Student: How can a small helical binder cover exposed aromatic and aliphatic side chains while also satisfying the charged groups among them? That is the problem posed by this Fe2OG dioxygenase domain-containing protein from a marine metagenome.

Target sequence: METEVSEKFIDIVNKVGDNVLSDEKQSIQWDWSHKLVGKVHKEIRIPMTNKEESAYCLGVMKHACVDYLKFLIKNNRAYEWIRIAGQEKPPTRDNIHIAQSWVVSQYKNEYNPWHTHTGNISAVIYLKIPDAMEEHFENEKRDHYPASGTIDFKFGEKQDMRSDTLLFHPELGKMLMFPSWLHHSVYPFYCDGERRSMSFNADFFVPEGWYKK

Starting binder: GERRLSERLRQFAIDKMQQILQEAELLGDEERIRRTKKVLDALKANAPADEIIKLLKEFAKTANPEDADTANFLILLIKNADSFDKEMDRLR

Computed backbone of the complex, before any changes:
Amino acid sequence: METEVSEKFIDIVNKVGDNVLSDEKQSIQWDWSHKLVGKVHKEIRIPMTNKEESAYCLGVMKHACVDYLKFLIKNNRAYEWIRIAGQEKPPTRDNIHIAQSWVVSQYKNEYNPWHTHTGNISAVIYLKIPDAMEEHFENEKRDHYPASGTIDFKFGEKQDMRSDTLLFHPELGKMLMFPSWLHHSVYPFYCDGERRSMSFNADFFVPEGWYKK
Amino acid sequence: GERRLSERLRQFAIDKMQQILQEAELLGDEERIRRTKKVLDALKANAPADEIIKLLKEFAKTANPEDADTANFLILLIKNADSFDKEMDRLR
Repeated sequence: METEVSEKFIDIVNKVGDNVLSDEKQSIQWDWSHKLVGKVHKEIRIPMTNKEESAYCLGVMKHACVDYLKFLIKNNRAYEWIRIAGQEKPPTRDNIHIAQSWVVSQYKNEYNPWHTHTGNISAVIYLKIPDAMEEHFENEKRDHYPASGTIDFKFGEKQDMRSDTLLFHPELGKMLMFPSWLHHSVYPFYCDGERRSMSFNADFFVPEGWYKK
Repeated sequence: GERRLSERLRQFAIDKMQQILQEAELLGDEERIRRTKKVLDALKANAPADEIIKLLKEFAKTANPEDADTANFLILLIKNADSFDKEMDRLR
């Protein structure tokens, strides 16, 4: 599912992220890269100490998760939710837990290979995009299959008449939501500037009584 | 009652509260440390489920939004222990 976040969300997260990333001591203290296989400048946990800003960002992420579940239900892709909760129990914010959230900072030549996440729902939110990235992507189209700076999702093995991957361009304020088990990678890019994103993993849980006997 | 958390659910709750404690220690937030340890100590002592729920409700009243969300999520899981255990088995 593709959606957007407000400038307010971007500004809050970038402010906290800039504070941590600009200080080497803090960027080490809040390091989140313990499972990283690729090459990225930094992966950090964001210390949201302002209560109003924390509540706003948490609310945005939880509402996006509810919208994602509703989207899956509408498109007949919510089989786990339907099996557990039934069609008569719509998702609410109370069913969502944001399990982890972190910021990824990347520069040219950096990448993240094929991987998955834990939990039920994963998301990426684009917070900074290099100014020259659009131009570099268009130049690639002239020479070869353009993939610089994109996120790529894999849907099993390639088959006749069907693509096994899907690419998404990073755009400021775009949020991509997907199942946590879905394999994905981030291709390197070759222009100056920072590519920054926030990622989160979320779980959903159904209250007692879903399996009443 | 005298209902206790299953070992799996209790350890999951301990892990969540320990993540909060680690972050509170990095920030030097002494009140957050104190409140988090109160819940952790009861979990480690295998206190009754109703006592853990009471402590989590108290914790959530004064917690920041992320900590309050975690506490409310743990309360939900403890009240729905059968659903939690089925979910953990399904993820294996």

Tutor: It needs nonpolar surface to exclude water, and polar partners for any charges it buries. All structures here are modeled, so every effect on binding is a prediction, not a measurement. Initially, the binder's first helix lies by target Trp30, Arg45 and His97, while its fourth runs from target Lys51 past Lys62 to Phe205.

Student: What does F73V+K79I do to the binder?

Tutor: Predicted affinity is far lower, and the binder cannot be placed reliably. In its fourth helix, Phe73 rests against target His97 and Phe205, whereas Lys79 only grazes target Glu208. Valine may be too short to reach those rings, though the substitutions are not tested separately.

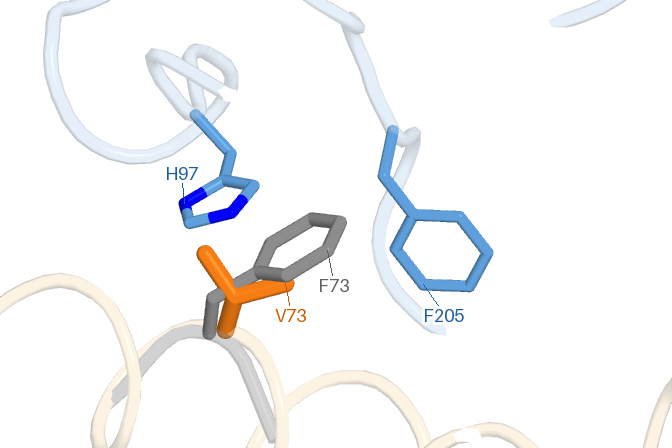
F73V, overlaid on the earlier pose, near target His97 and Phe205, with the old side chain gray, the new one orange and target residues blue. Only one of the repeated predictions is pictured each time, with dashes for its possible hydrogen bonds; a bond that most other predictions lack is treated as absent in the text.

Student: And L76K+F84L+R90K?

Tutor: This design ranks worse. The binder shifts, with position 76 exchanging a nonpolar contact with target Phe205 for a salt bridge to target Asp94. In its fifth helix, Leu84 now meets target Gly209, while position 90 still lacks a steady partner. The ion pair may not repay the loss of hydrophobic cover.

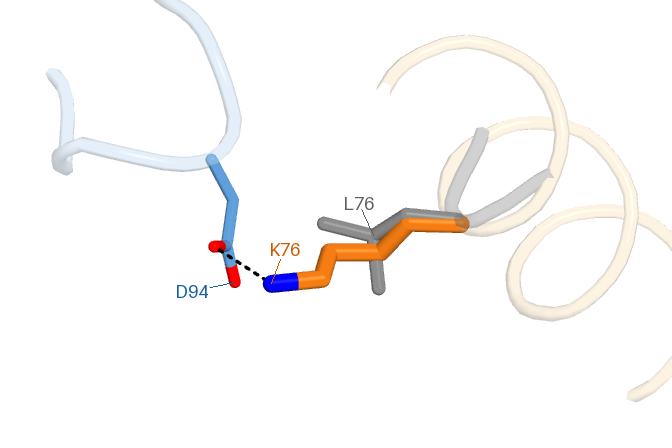
L76K beside target Asp94, with the old binder overlaid on the new pose.

Student: What about P65L+F84M?

Tutor: Computed binding goes down sharply, leaving no dependable arrangement. Binder Pro65, early in the fourth helix, sits against target Lys51, Ser54 and Ala55, while binder Phe84 has no steady contact. Proline's compact ring may fit there better than leucine, but the methionine could also matter.

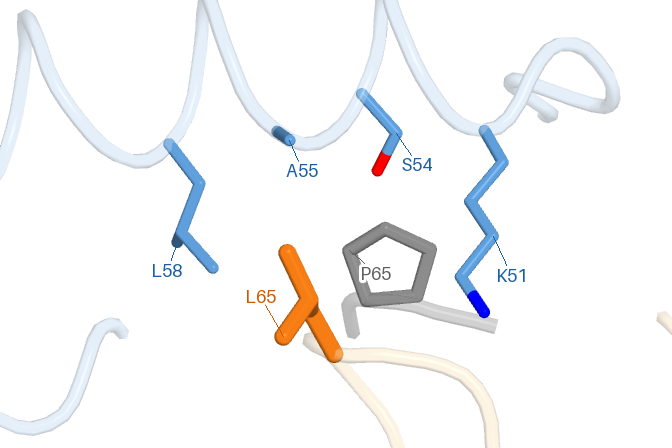
P65L with target Lys51, Ser54, Ala55 and Leu58.

Student: How does F12Y+L91Q fare?

Tutor: Predicted affinity rises, and this becomes the parent sequence. Neither original residue has a steady target contact. Now Tyr12, in the binder's first helix, brushes target His97 and Asp203, and Gln91, in its fifth, brushes target Asn120. Binder Ser83 gains a hydrogen bond to the backbone of target Glu208, though binder Lys16 loses one to target His97. The added polar groups plausibly suit their polar neighbors, but such light contacts explain little.

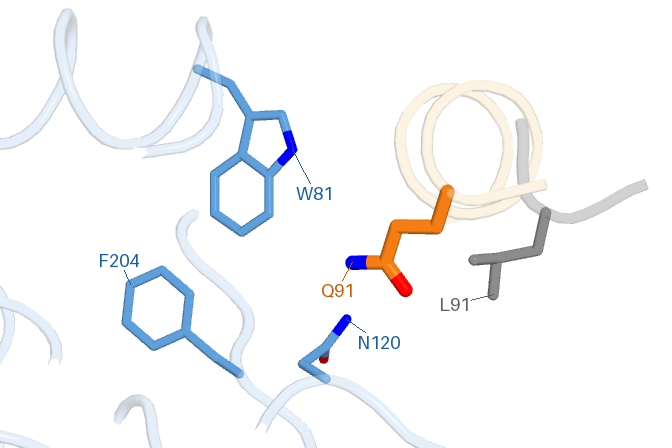
L91Q near target Trp81, Asn120 and Phe204.

Student: What follows from K16L+E23W?

Tutor: Predicted affinity falls steeply. In the first helix, binder Leu16 contacts target His97 more fully than lysine does. Binder Trp23 lies along target Arg45, Ile46 and Pro47, but gives up glutamate's contact with target Trp30 and its salt bridge to Arg45. Binder Glu66 loses its bridge to that arginine too, suggesting that bulk is a poor replacement for charge pairing.

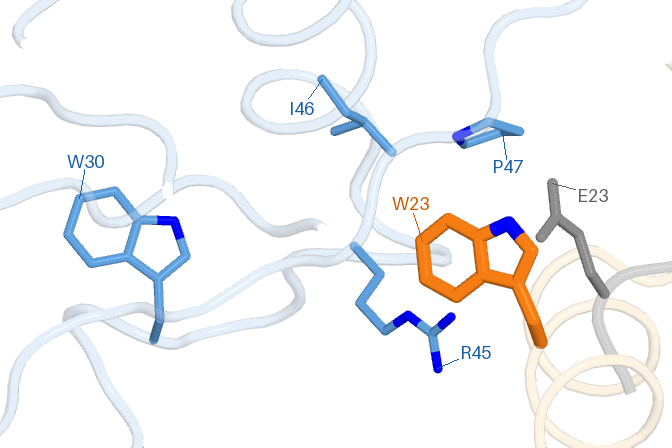
E23W among target Trp30, Arg45, Ile46 and Pro47.

Student: And E23F+L27G+L76W?

Tutor: It ranks far worse, with no trustworthy placement. The binder loses the acid facing target Arg45 and the leucine touching target Trp30 and Thr49, and glycine may loosen its first helix. Tryptophan could also crowd target Phe205 and Trp210, where binder Leu76 sits. Any of these might be responsible.

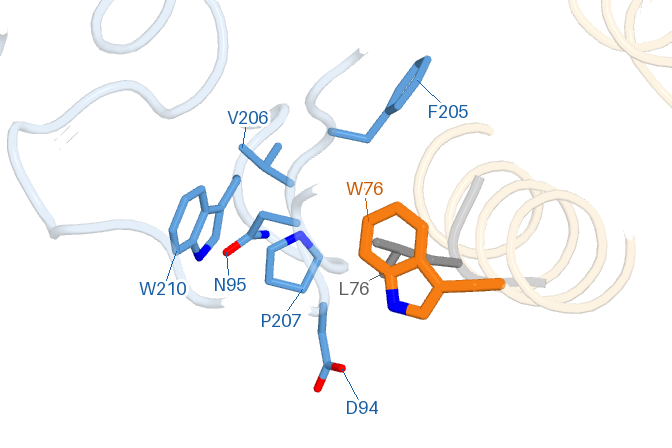
L76W with target Asp94, Asn95, Phe205, Pro207 and Trp210.

Student: What happens with E66I+L77R?

Tutor: The pair is predicted to be harmful. In the fourth helix, binder Ile66 touches target Met48 and Ser54 in place of glutamate's salt bridge to target Arg45, and binder Glu23 loses its bridge as well. Binder Arg77 only skims target Phe204 and Phe205, whereas leucine sits against Phe205. Both charge pairing and nonpolar contact seem to suffer.

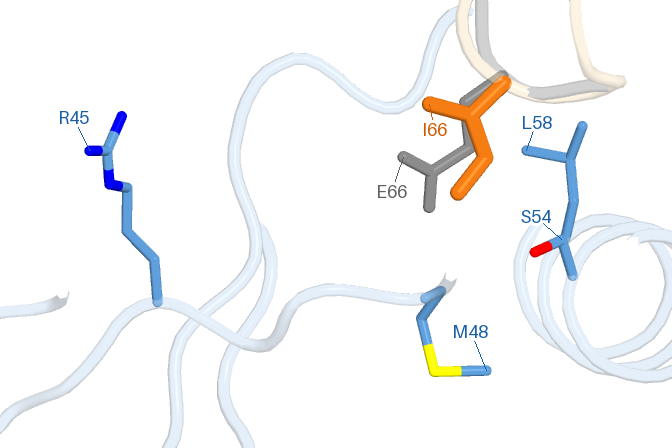
E66I near target Arg45, Met48, Ser54 and Leu58.

Student: How about Y12H+N80S?

Tutor: Predicted affinity is much lower, and the docking is uncertain. Binder Asn80, in the loop after the fourth helix, lies against target Phe205 and Pro207. Serine may leave a gap there, and histidine at binder position 12 has less reach than tyrosine toward target Asp203.

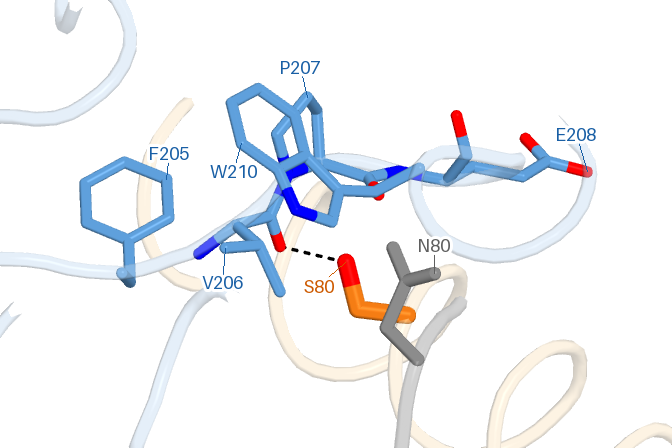
N80S beside the target stretch from Phe205 to Glu208, and Trp210.

Student: What does D69P+F84M do?

Tutor: Computed binding goes down a long way, without a reliable model of the complex. Binder Asp69 contacts target Leu58 and pairs with target Lys62. Proline removes that charge and probably distorts the fourth helix. Binder Phe84 touches target Phe205 in this parent sequence, so replacing it may cost something too.

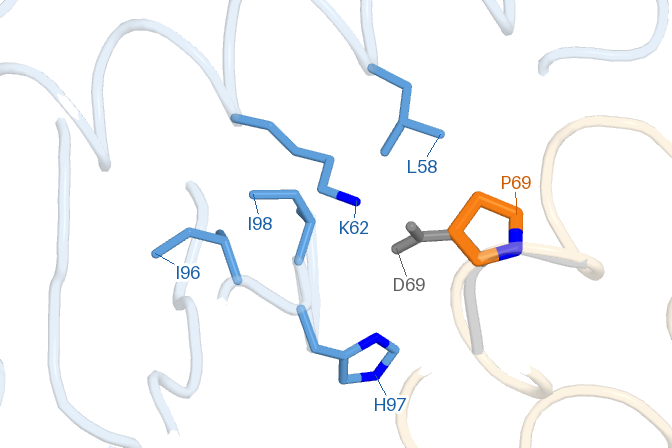
D69P, overlaid on the earlier pose, near target Leu58, Lys62, Ile96, His97 and Ile98.

Student: And L27N+L77W+S83N?

Tutor: This design ranks much worse. Binder Asn27 keeps leucine's contact with target Trp30 but loses Thr49, while binder Trp77 still meets target Phe205. Binder Asn83 touches target Glu208 and Tyr211, but lacks serine's backbone hydrogen bond and its contacts with target Phe205 and Pro207. Binder Asn80 and Phe84 also lose contacts with that stretch, so larger side chains may disturb a close fit.

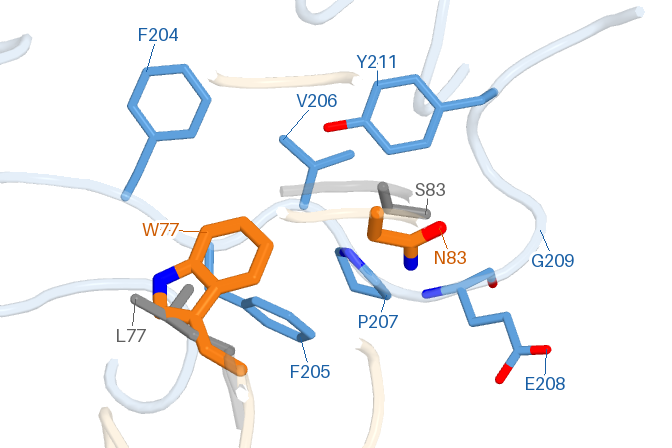
S83N and L77W near target Phe204 through Gly209, and Tyr211.

Student: What about E23D+D50A+E87Q?

Tutor: Predicted affinity is higher, making this the parent sequence. Binder Asp23 retains the contact with target Trp30 and the salt bridge to target Arg45, although binder Glu66 loses its bridge. Position 50, in the binder's third helix, has no steady contact either way. In its fifth, Gln87 meets target Phe205 and hydrogen-bonds to the backbone of target Val206, where glutamate has no steady partner. A neutral amide may be easier to bury there, but its contribution is not isolated.

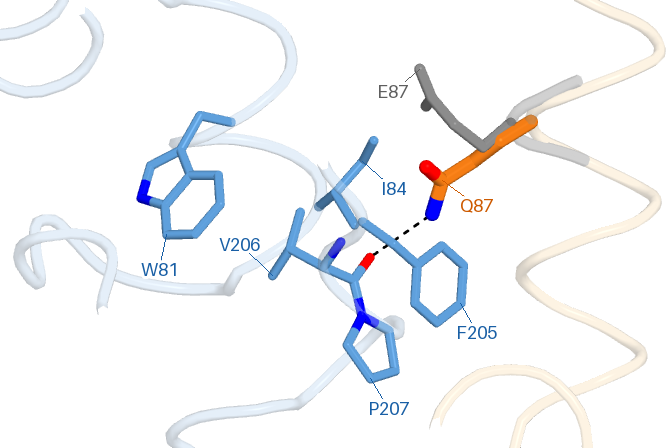
E87Q with target Trp81, Ile84, Phe205, Val206 and Pro207.

Student: How does K16R+F73D fare?

Tutor: Predicted affinity falls drastically, and no convincing pose emerges. In the parent sequence, binder Lys16 pairs with target Asp203, and binder Phe73 nestles among target Ile96, His97, Asp203 and Phe205. Arginine preserves the positive charge, but aspartate removes a ring and puts an acid near another acid, making it the likelier cause.

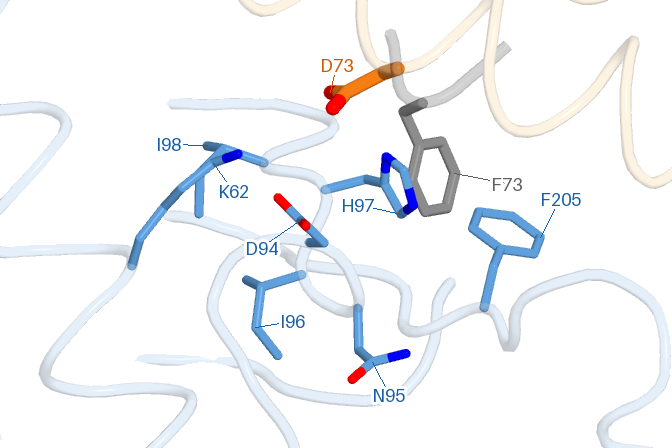
F73D among target Lys62, Asp94 through Ile98, and Phe205.

Student: And K38A+D69Q?

Tutor: The pair is predicted to be harmless, ranking about level, so the parent sequence stays. Position 38, in the binder's second helix, has no steady target contact before or after. Binder Gln69 trades aspartate's salt bridge with target Lys62 for hydrogen bonds to that lysine and the backbone of target Ile98, while still touching target Leu58. The exchange may roughly balance.

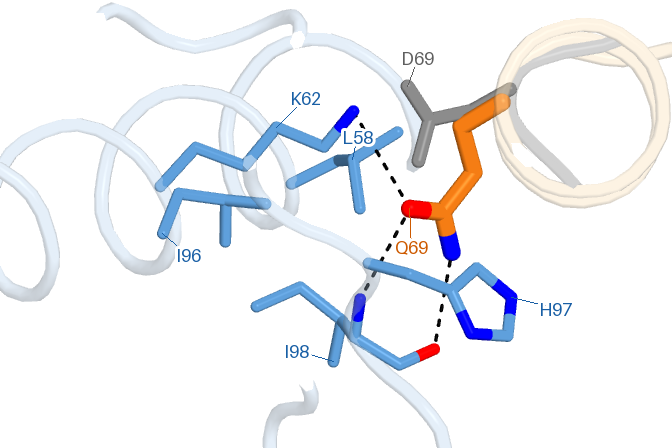
D69Q, from K38A+D69Q, near target Leu58, Lys62, Ile96, His97 and Ile98.

Student: What about K16H+D69Q?

Tutor: Computed binding goes up, and both substitutions enter the parent sequence. Binder His16 gives up lysine's salt bridge to target Asp203 and lies against target His97 and Ala99. Binder Gln69 again replaces a salt bridge with a hydrogen bond to the backbone of target Ile98. Since D69Q with K38A changes little, the histidine probably matters, perhaps by fitting compactly against the target's strand, though it may need the glutamine.

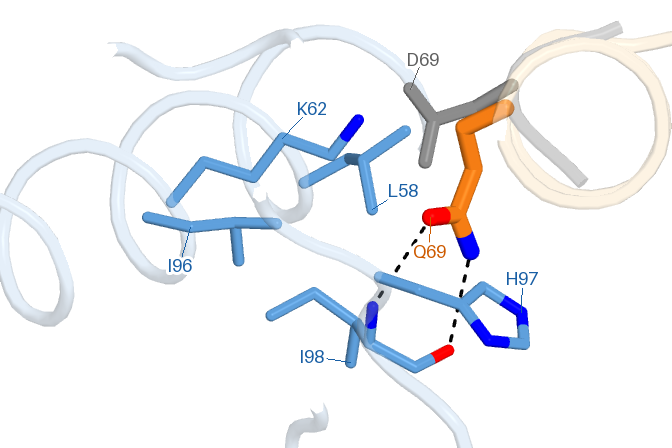
D69Q, from K16H+D69Q, near target Leu58, Lys62, Ile96, His97 and Ile98.

Student: And Y12H+D23T+F84L?

Tutor: Predicted affinity is far lower, and the binder's position is unclear. The substitutions remove binder Tyr12, which now hydrogen-bonds to target Asp203, the charge of binder Asp23 facing target Arg45, and the ring of binder Phe84 against target Phe205. Each loss is a plausible contributor.

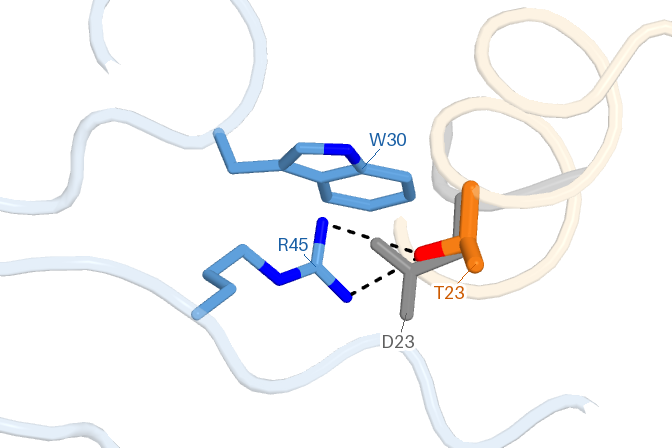
D23T beside target Trp30 and Arg45.

Student: Which design is best overall?

Tutor: The one carrying F12Y+K16H+E23D+D50A+D69Q+E87Q+L91Q. It ranks far better than the start, and its interface is modeled with confidence.

Its sequence: GERRLSERLRQYAIDHMQQILQDAELLGDEERIRRTKKVLDALKANAPAAEIIKLLKEFAKTANPEDAQTANFLILLIKNADSFDKQMDRQR

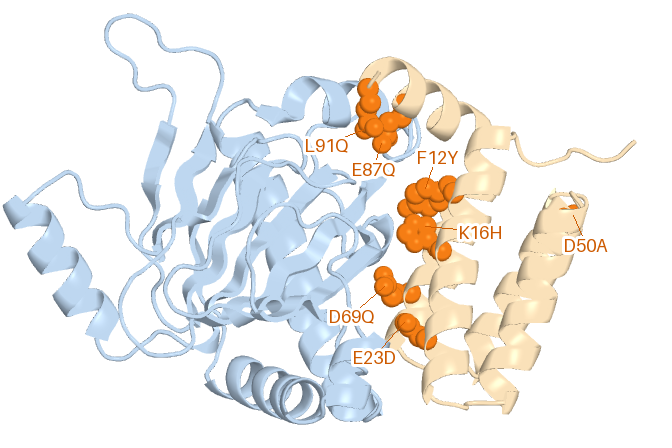
The whole final complex, with the target pale blue, the binder pale orange and side chains that differ from the start as orange spheres.

Student: So what does this target want from a binder?

Tutor: The predictions favor close cover around target Phe205, from binder Phe73, Leu76, Leu77 and Phe84, edged by polar Asn80, Ser83 and Gln87. Along the target strands, they favor binder Tyr12 bonding to target Asp203, binder His16 against target His97, and binder Gln69 reaching the backbone of target Ile98. Near target Trp30 and Arg45, they favor an acid at binder position 23 and leucine at 27, while compact binder Pro65 meets target Ala55.

They disfavor shrinking binder Phe73, putting charges at 73, 76 or 77, removing the acid at 23, adding tryptophan around target Phe205, and placing proline at binder position 69. Because substitutions always come in groups, these preferences are inferences from the combinations.